User: The target is 50S ribosomal protein L7 from Lactobacillaceae: MNKFLNLLGLAVRAGKYISGTELTVNGIRAGKVKLVVMADNCSPRTKKDLHNKASYYNVPVVDTIDSNSIKMAIGKDRKVMGITDLGFAKRLKEIMDN

The starting nanobody, numbered sequentially along its chain, is: ELQLVESGGGLVQAGGSLTVSCAASGRTDIKLNMAWSRQAPGKERELVAGISYYGEIEYADTVKGRFTISRDNAKNTLYLQMNSLKPEDTAMYYCAAYEISRKRMLYFRRYWGQGTQVTVSG

Folding the sequences together gives this model.
């Protein structure tokens, strides 16, 4: 988990993300979002919406991270974000697959 | 192996109606989100309608109110009822299925059918 959060922080500092539910959904539809990152305390409705959108556009989802860990890693209180850089997304996925 | 076969395409006059179907076979024991996508010549494939494993439905803005997606789990068949058809609906219509896989994160394995042509004249 520490490797994931550190790399997430780097992606955010590099500006390689979109945040917020509506903007992330629009980014998924536009092909800009390569990985969805969600807090584990997102509402059931938000989880269903993001999971369904992500499935139709074949975008993987990380939804097990507590919101405080996200806030500490990126310096912002965000529950939903999309990683827009393929390189960062690939590395983040690799960390979770291990 | 999961296979998707579309049928029901054809030529129809503007303002008319058509239903396309997608029969799923092989892996019937897996949780699938399903969708219709379409591709007109020279255009990118676009999502038309989706239906989740739990029955949650969404439509592209361009088809809302005219198209209805549904599925029959007993027959493993996905449907798209298309009403008030317009020439711009002319496209190859593809059935898609999305196998949901969860380990530490959610992944989606995508399956495509071969497509069925819908042509709207007039």

Every structure here, and every gain, loss or tie, is computed rather than measured.

What does S52->D/M105->T do to the binder?

Expert: Predicted affinity increases greatly. In CDR2, D52 keeps serine's backbone hydrogen bond to target Y56, adding a salt bridge to target K48 and a hydrogen bond to target N52. In CDR3, methionine lies against target P60, V62, K93 and M96, while the smaller, polar threonine keeps V62 and hydrogen-bonds to target D97. Either swap could drive the gain, and both are carried forward.

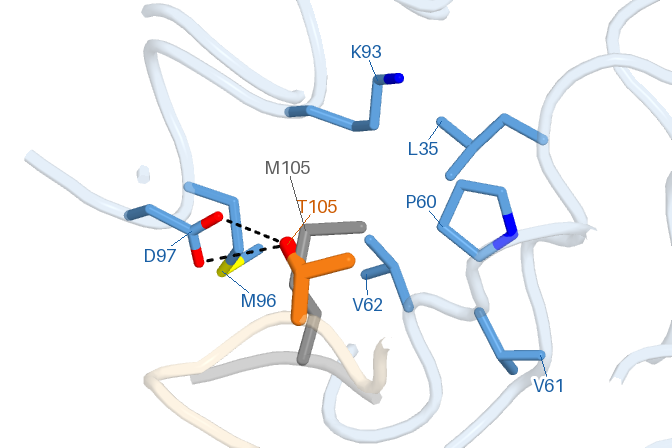
M105->T near target V62, M96 and D97, with the old side chain gray, the new one orange and target residues blue. These views use one predicted model apiece and draw its polar contacts as dashes; the discussion ignores those that don't recur across predictions.

User: What about R102->K/F108->H in CDR3?

Expert: This variant is predicted to impair binding severely. Binder R102 forms a salt bridge with target D63, and F108 rests against target H51, A54, S55, V59 and V61. The variant cannot be placed reliably, so its contacts are unknown.

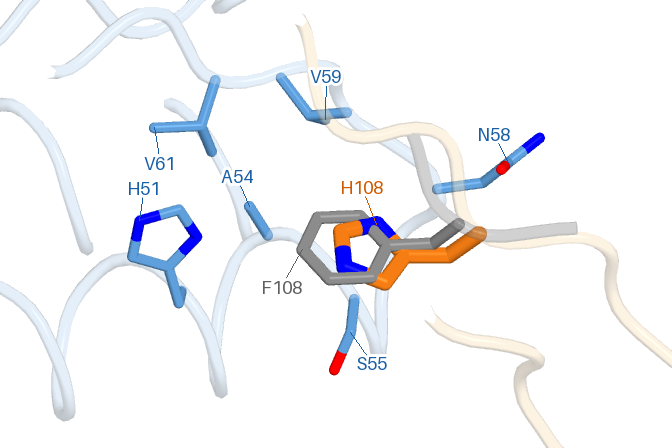
F108->H beside target H51, A54, S55 and V59.

User: And E58->D/F108->L?

Expert: It is far inferior by the score, with no dependable pose. Aspartate may be too short for binder E58's salt bridge to target K53, and leucine may fit poorly where the flat phenyl ring sits.

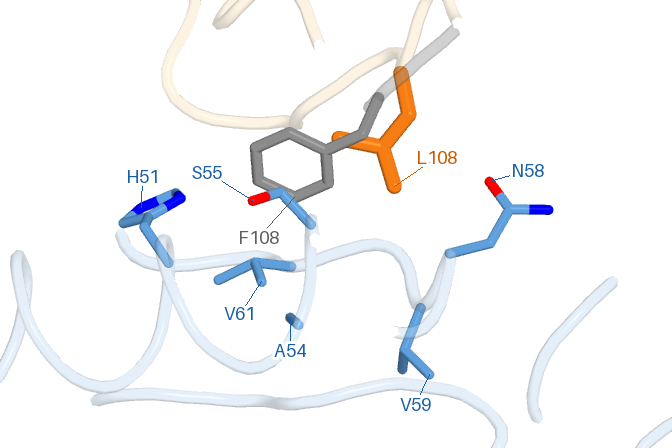
F108->L beside target A54, S55 and V59.

User: How does F108->M fare alone?

Expert: Predicted affinity decreases sharply, and the binding orientation becomes uncertain. Methionine is hydrophobic but flexible, which suggests that the patch around target A54, S55 and V59 needs phenylalanine's shape as well as its nonpolar character.

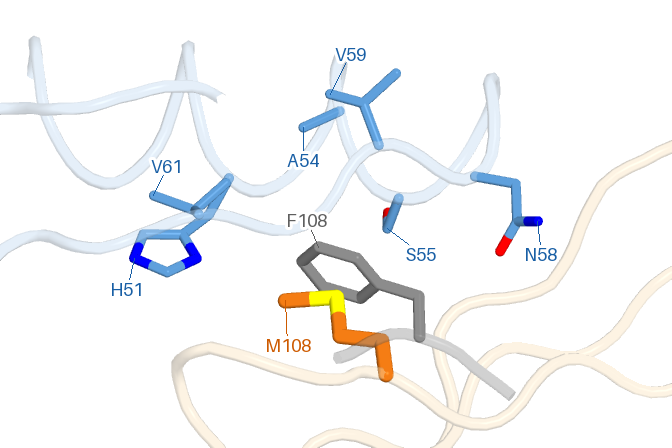
F108->M with target A54, S55, V59 and V61.

User: What happens with Y54->E/F108->H?

Expert: The pair is predicted to diminish binding greatly. Binder Y54 in CDR2 only grazes target K48, whereas glutamate forms a salt bridge with it. Histidine, however, retains only target S55 from phenylalanine's patch, a loss that probably outweighs the new charge pair.

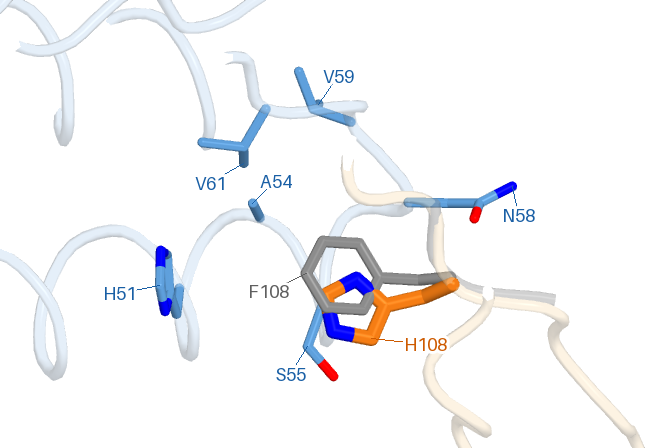
F108->H near target H51, S55 and V59.

User: What does A35->Y/Y98->W do?

Expert: Predicted affinity decreases steeply. Binder A35 in CDR1 and Y98 in CDR3 both touch target Y56, and Y98 hydrogen-bonds to its backbone. Enlarging both may crowd that tyrosine, though there is no trustworthy pose to confirm it.

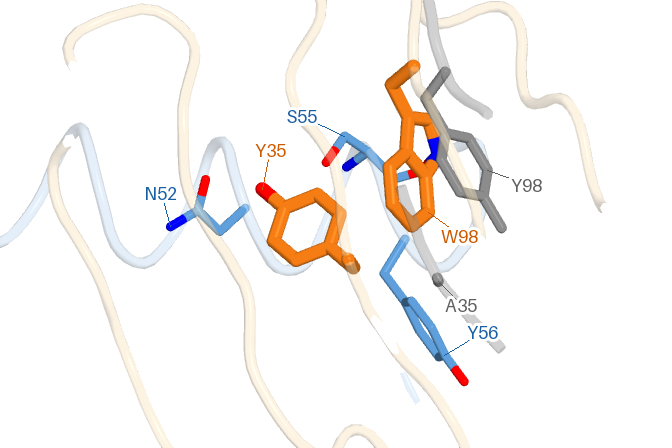
A35->Y/Y98->W around target N52, S55 and Y56.

User: How about Y107->S in CDR3?

Expert: This swap is predicted to improve binding and joins the best design so far. Tyrosine contacts target P60, K93 and D97, hydrogen-bonding to the last, while serine merely brushes P60 and K93. Binder T105 now settles against target K93, M96 and D97, although F108 loses target H51 and V61. Removing bulk may let the loop seat better.

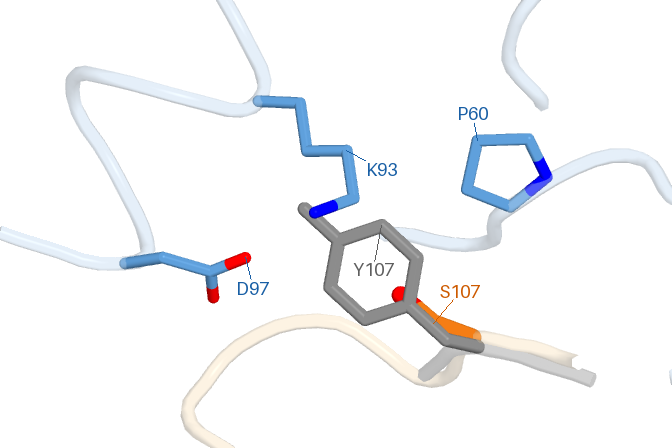
Y107->S beside target P60, K93 and D97.

User: And R104->G/F108->S?

Expert: This variant is far inferior by the score and has no reliable placement. The swaps remove the arginine side chain that lies on target M96 and the ring that covers target A54, S55 and V59. Losing the ring could be enough, but glycine may also loosen CDR3.

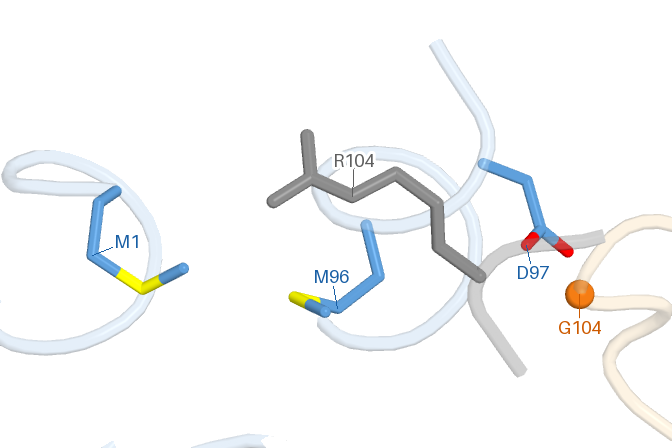
R104->G near target M96 and D97, with the variant overlaid on the earlier design's pose.

User: What comes of Y54->D/S101->R?

Expert: The pair is predicted to boost binding, and both swaps are kept. Binder D54 turns a glancing contact with target K48 into a salt bridge. Binder position 101 makes no persistent contact as serine or arginine, so the bridge is the likelier explanation, though neither swap is tested alone.

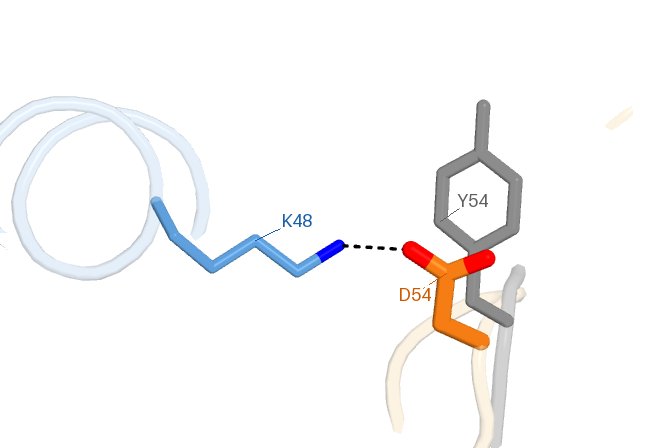
Y54->D beside target K48.

User: What about A35->G/R110->F?

Expert: Predicted affinity decreases markedly, and no convincing pose emerges. Glycine removes the methyl group touching target Y56, while phenylalanine replaces a charged CDR3 side chain beside the target's polar N58. Either could contribute.

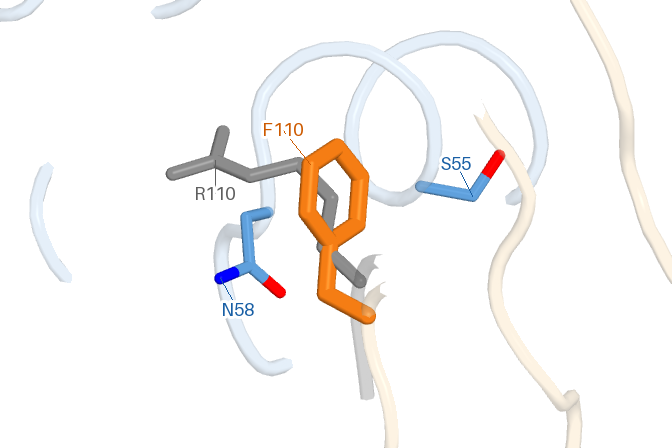
R110->F near target S55 and N58, with the variant superimposed on the earlier design's pose.

User: How does D54->E/R104->M compare?

Expert: Predicted affinity is about unchanged, so neither swap is adopted. Glutamate preserves the salt bridge to target K48. Methionine leans on target M96 as arginine does and adds a backbone hydrogen bond to target D97, suggesting that charge is dispensable at binder position 104.

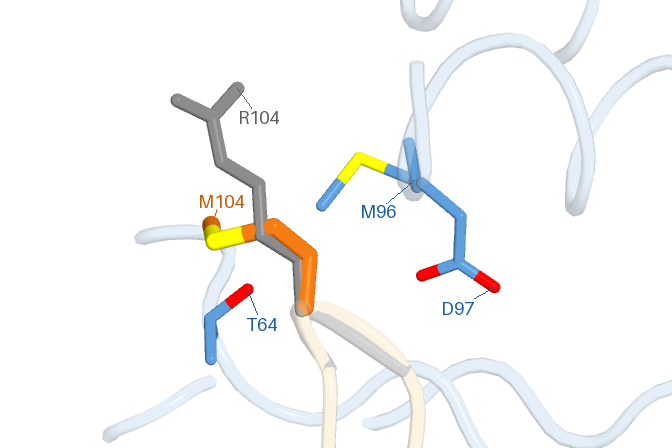
R104->M with target T64, M96 and D97.

User: And L106->N/F108->Y?

Expert: These swaps are predicted to impair binding greatly. Asparagine keeps leucine's backbone pairing with target V61 but no longer packs against it. Tyrosine hydrogen-bonds to target H51 yet loses target V59, and binder R102 loses its bridge to target D63. Polar groups seem a poor exchange for nonpolar packing here.

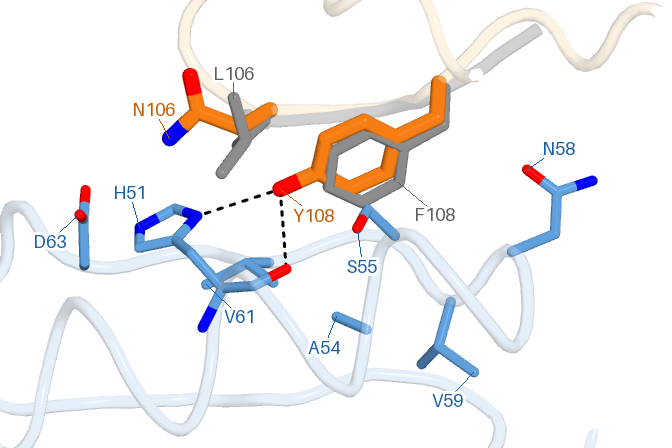
L106->N/F108->Y near target H51, V59 and V61.

User: What does Y98->M/R110->E change?

Expert: It is roughly level by the score and is not kept. Methionine still touches target S55 and Y56, without tyrosine's hydrogen bond. Glutamate maintains contact with target N58 and adds a hydrogen bond there. Both swaps may be harmless, or their effects may cancel.

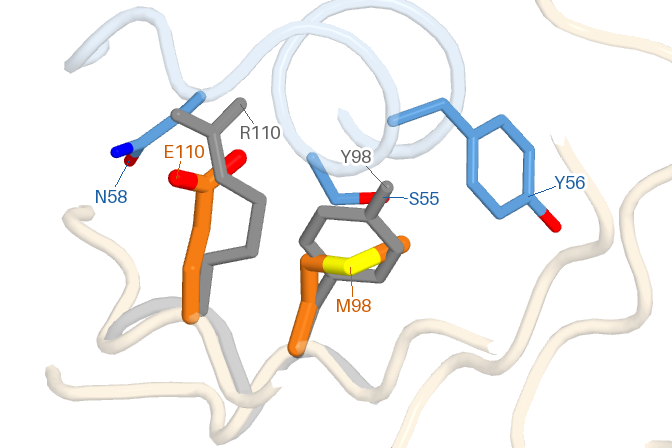
Y98->M/R110->E beside target S55, Y56 and N58.

User: What about D52->N on its own?

Expert: Predicted affinity decreases. The binder's asparagine keeps the hydrogen bonds to target N52 and Y56 but loses the salt bridge to target K48. Binder D54 also loses its bridge to that lysine, while binder E56 gains one. Since the shape hardly changes, the negative charge probably matters.

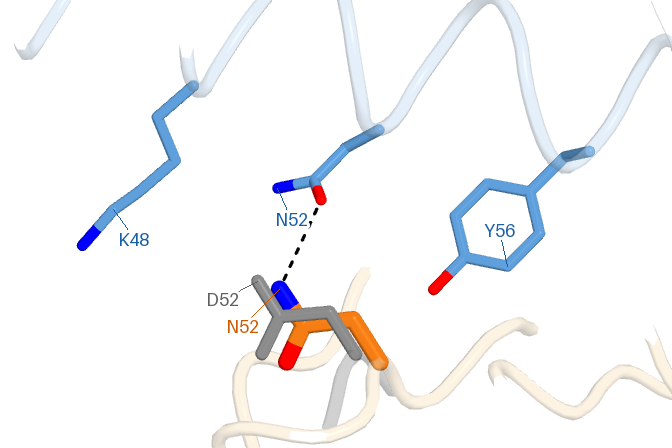
Binder D52->N among target K48, N52 and Y56.

User: How does R102->K/S107->R fare?

Expert: It is predicted to diminish binding sharply. Lysine fails to hold arginine's salt bridge to target D63, while binder R107 gains one to target D97 that serine lacks. The lost bridge, renewed bulk at 107, or both may be responsible.

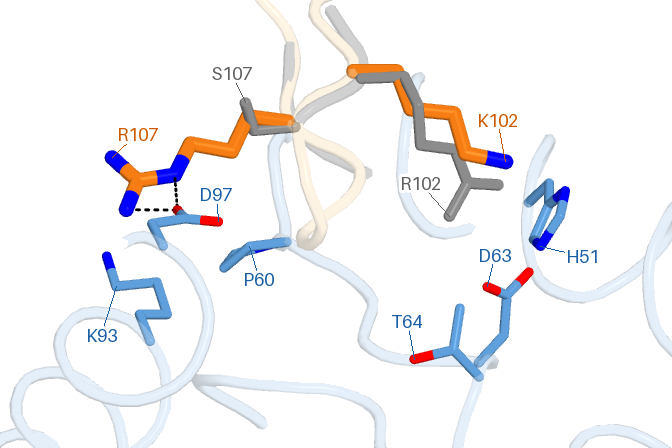
R102->K/S107->R near target P60, D63 and D97.

User: And Y98->W/F108->Y?

Expert: By the score, it is far inferior to the best design so far. Both new rings keep the old packing partners. Position 98's hydrogen bond moves from the backbone of target Y56 to that of S55, and binder Y108 adds one to the backbone of target H51. These contacts do not explain so large a loss.

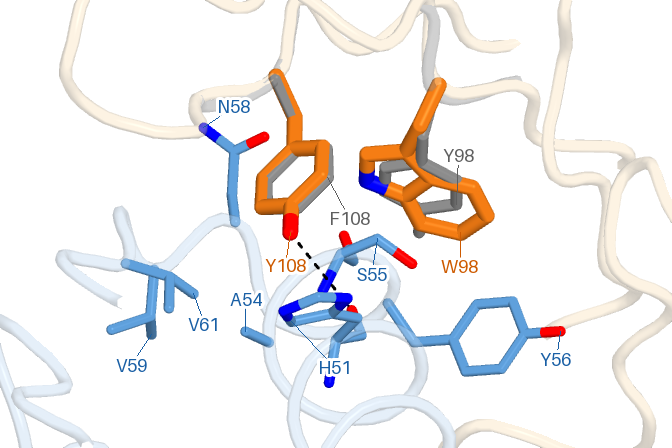
Y98->W/F108->Y around target H51, S55, Y56 and V59.

User: What happens with A35->G/Y98->A?

Expert: Predicted binding holds about steady, and the best design so far stays. Both positions lose target Y56, though binder A98 still touches target S55. New hydrogen bonds, from binder N33 to target N52 and binder R110 to the backbone of target Y56, may compensate. Glycine's tolerance here hints that R110->F hurts the earlier pairing.

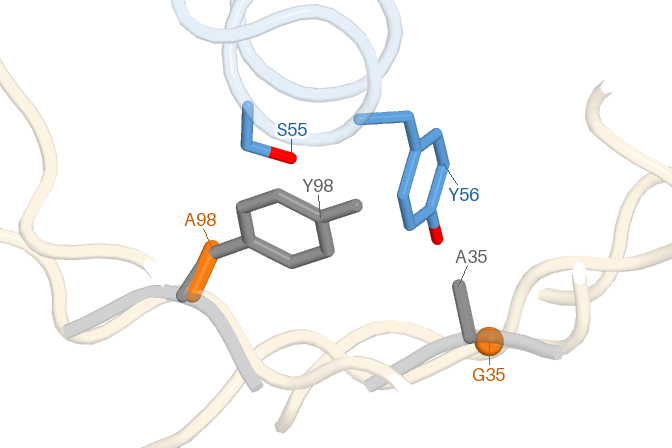
A35->G/Y98->A beside target S55 and Y56.

User: What does F108->R do?

Expert: Predicted affinity decreases greatly. Arginine still touches target A54 and S55 and hydrogen-bonds to H51 and the V59 backbone, but no longer packs against V59. Binder R102, K103 and R104 lose their contacts with target D63, D97 and M96, respectively, so the long, charged side chain may displace the loop.

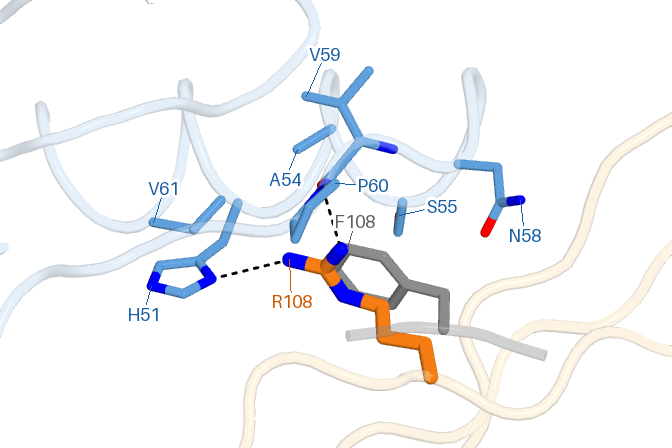
F108->R among target H51, A54, S55 and V59.

User: How about G50->T/F108->V?

Expert: This variant is predicted to impair binding severely. Valine touches target S55 and N58 but misses A54 and V59. In CDR2, threonine presses on target Y56, which glycine only skims, while binder A35, L47 and I51 lose their contacts with it. Crowding there and an underfilled patch at 108 may both contribute.

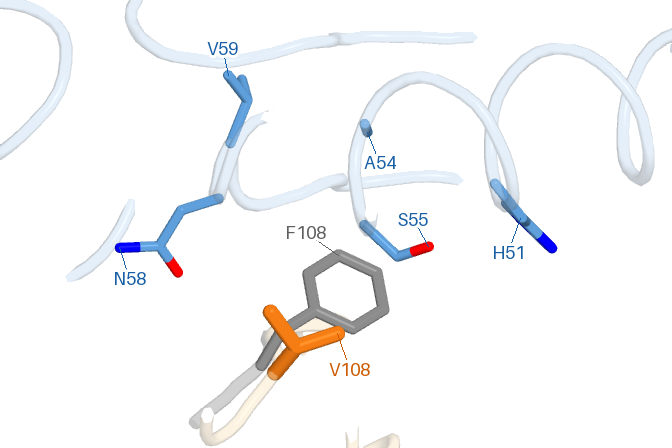
F108->V near target A54, S55, N58 and V59.

User: Which design is best overall, and what does this target want from a binder?

Expert: The best carries S52->D/Y54->D/S101->R/M105->T/Y107->S and is far superior to the start by the score: ELQLVESGGGLVQAGGSLTVSCAASGRTDIKLNMAWSRQAPGKERELVAGIDYDGEIEYADTVKGRFTISRDNAKNTLYLQMNSLKPEDTAMYYCAAYEIRRKRTLSFRRYWGQGTQVTVSG

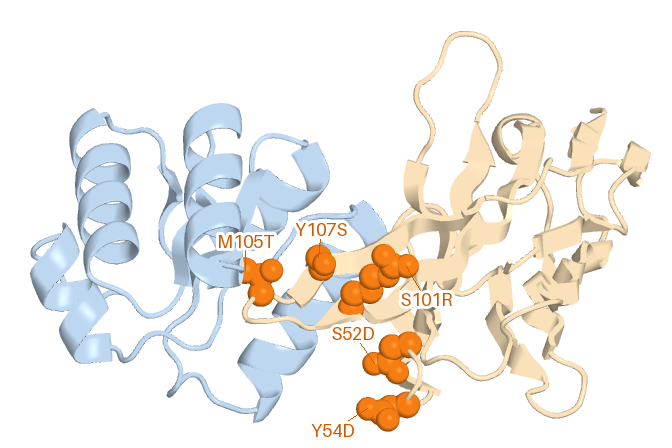
The whole final complex, with the target pale blue, the binder pale orange and side chains that differ from the start as orange spheres.

The predictions favor an acidic CDR2 facing the target's basic residues: binder D52 and D54 pair with target K48, E56 with target R45, and E58 with target K53. The evidence for charge is clearest at 52, while either acid appears to serve at 54.

In CDR3, they favor phenylalanine at 108 against target A54, S55 and V59, as every variant replacing it fares far worse. They also favor a small residue at 107. With less certainty, because the swaps are paired, they support T105 beside target D97, L106 against target V61 and R102 reaching target D63.

Binder positions 98 and 104 look more permissive, and 110 appears to accept either charge. The changes to avoid are replacing F108, neutralizing D52 and, probably, adding bulk at 35, 50 or 98 around target Y56 or placing a nonpolar ring at 110.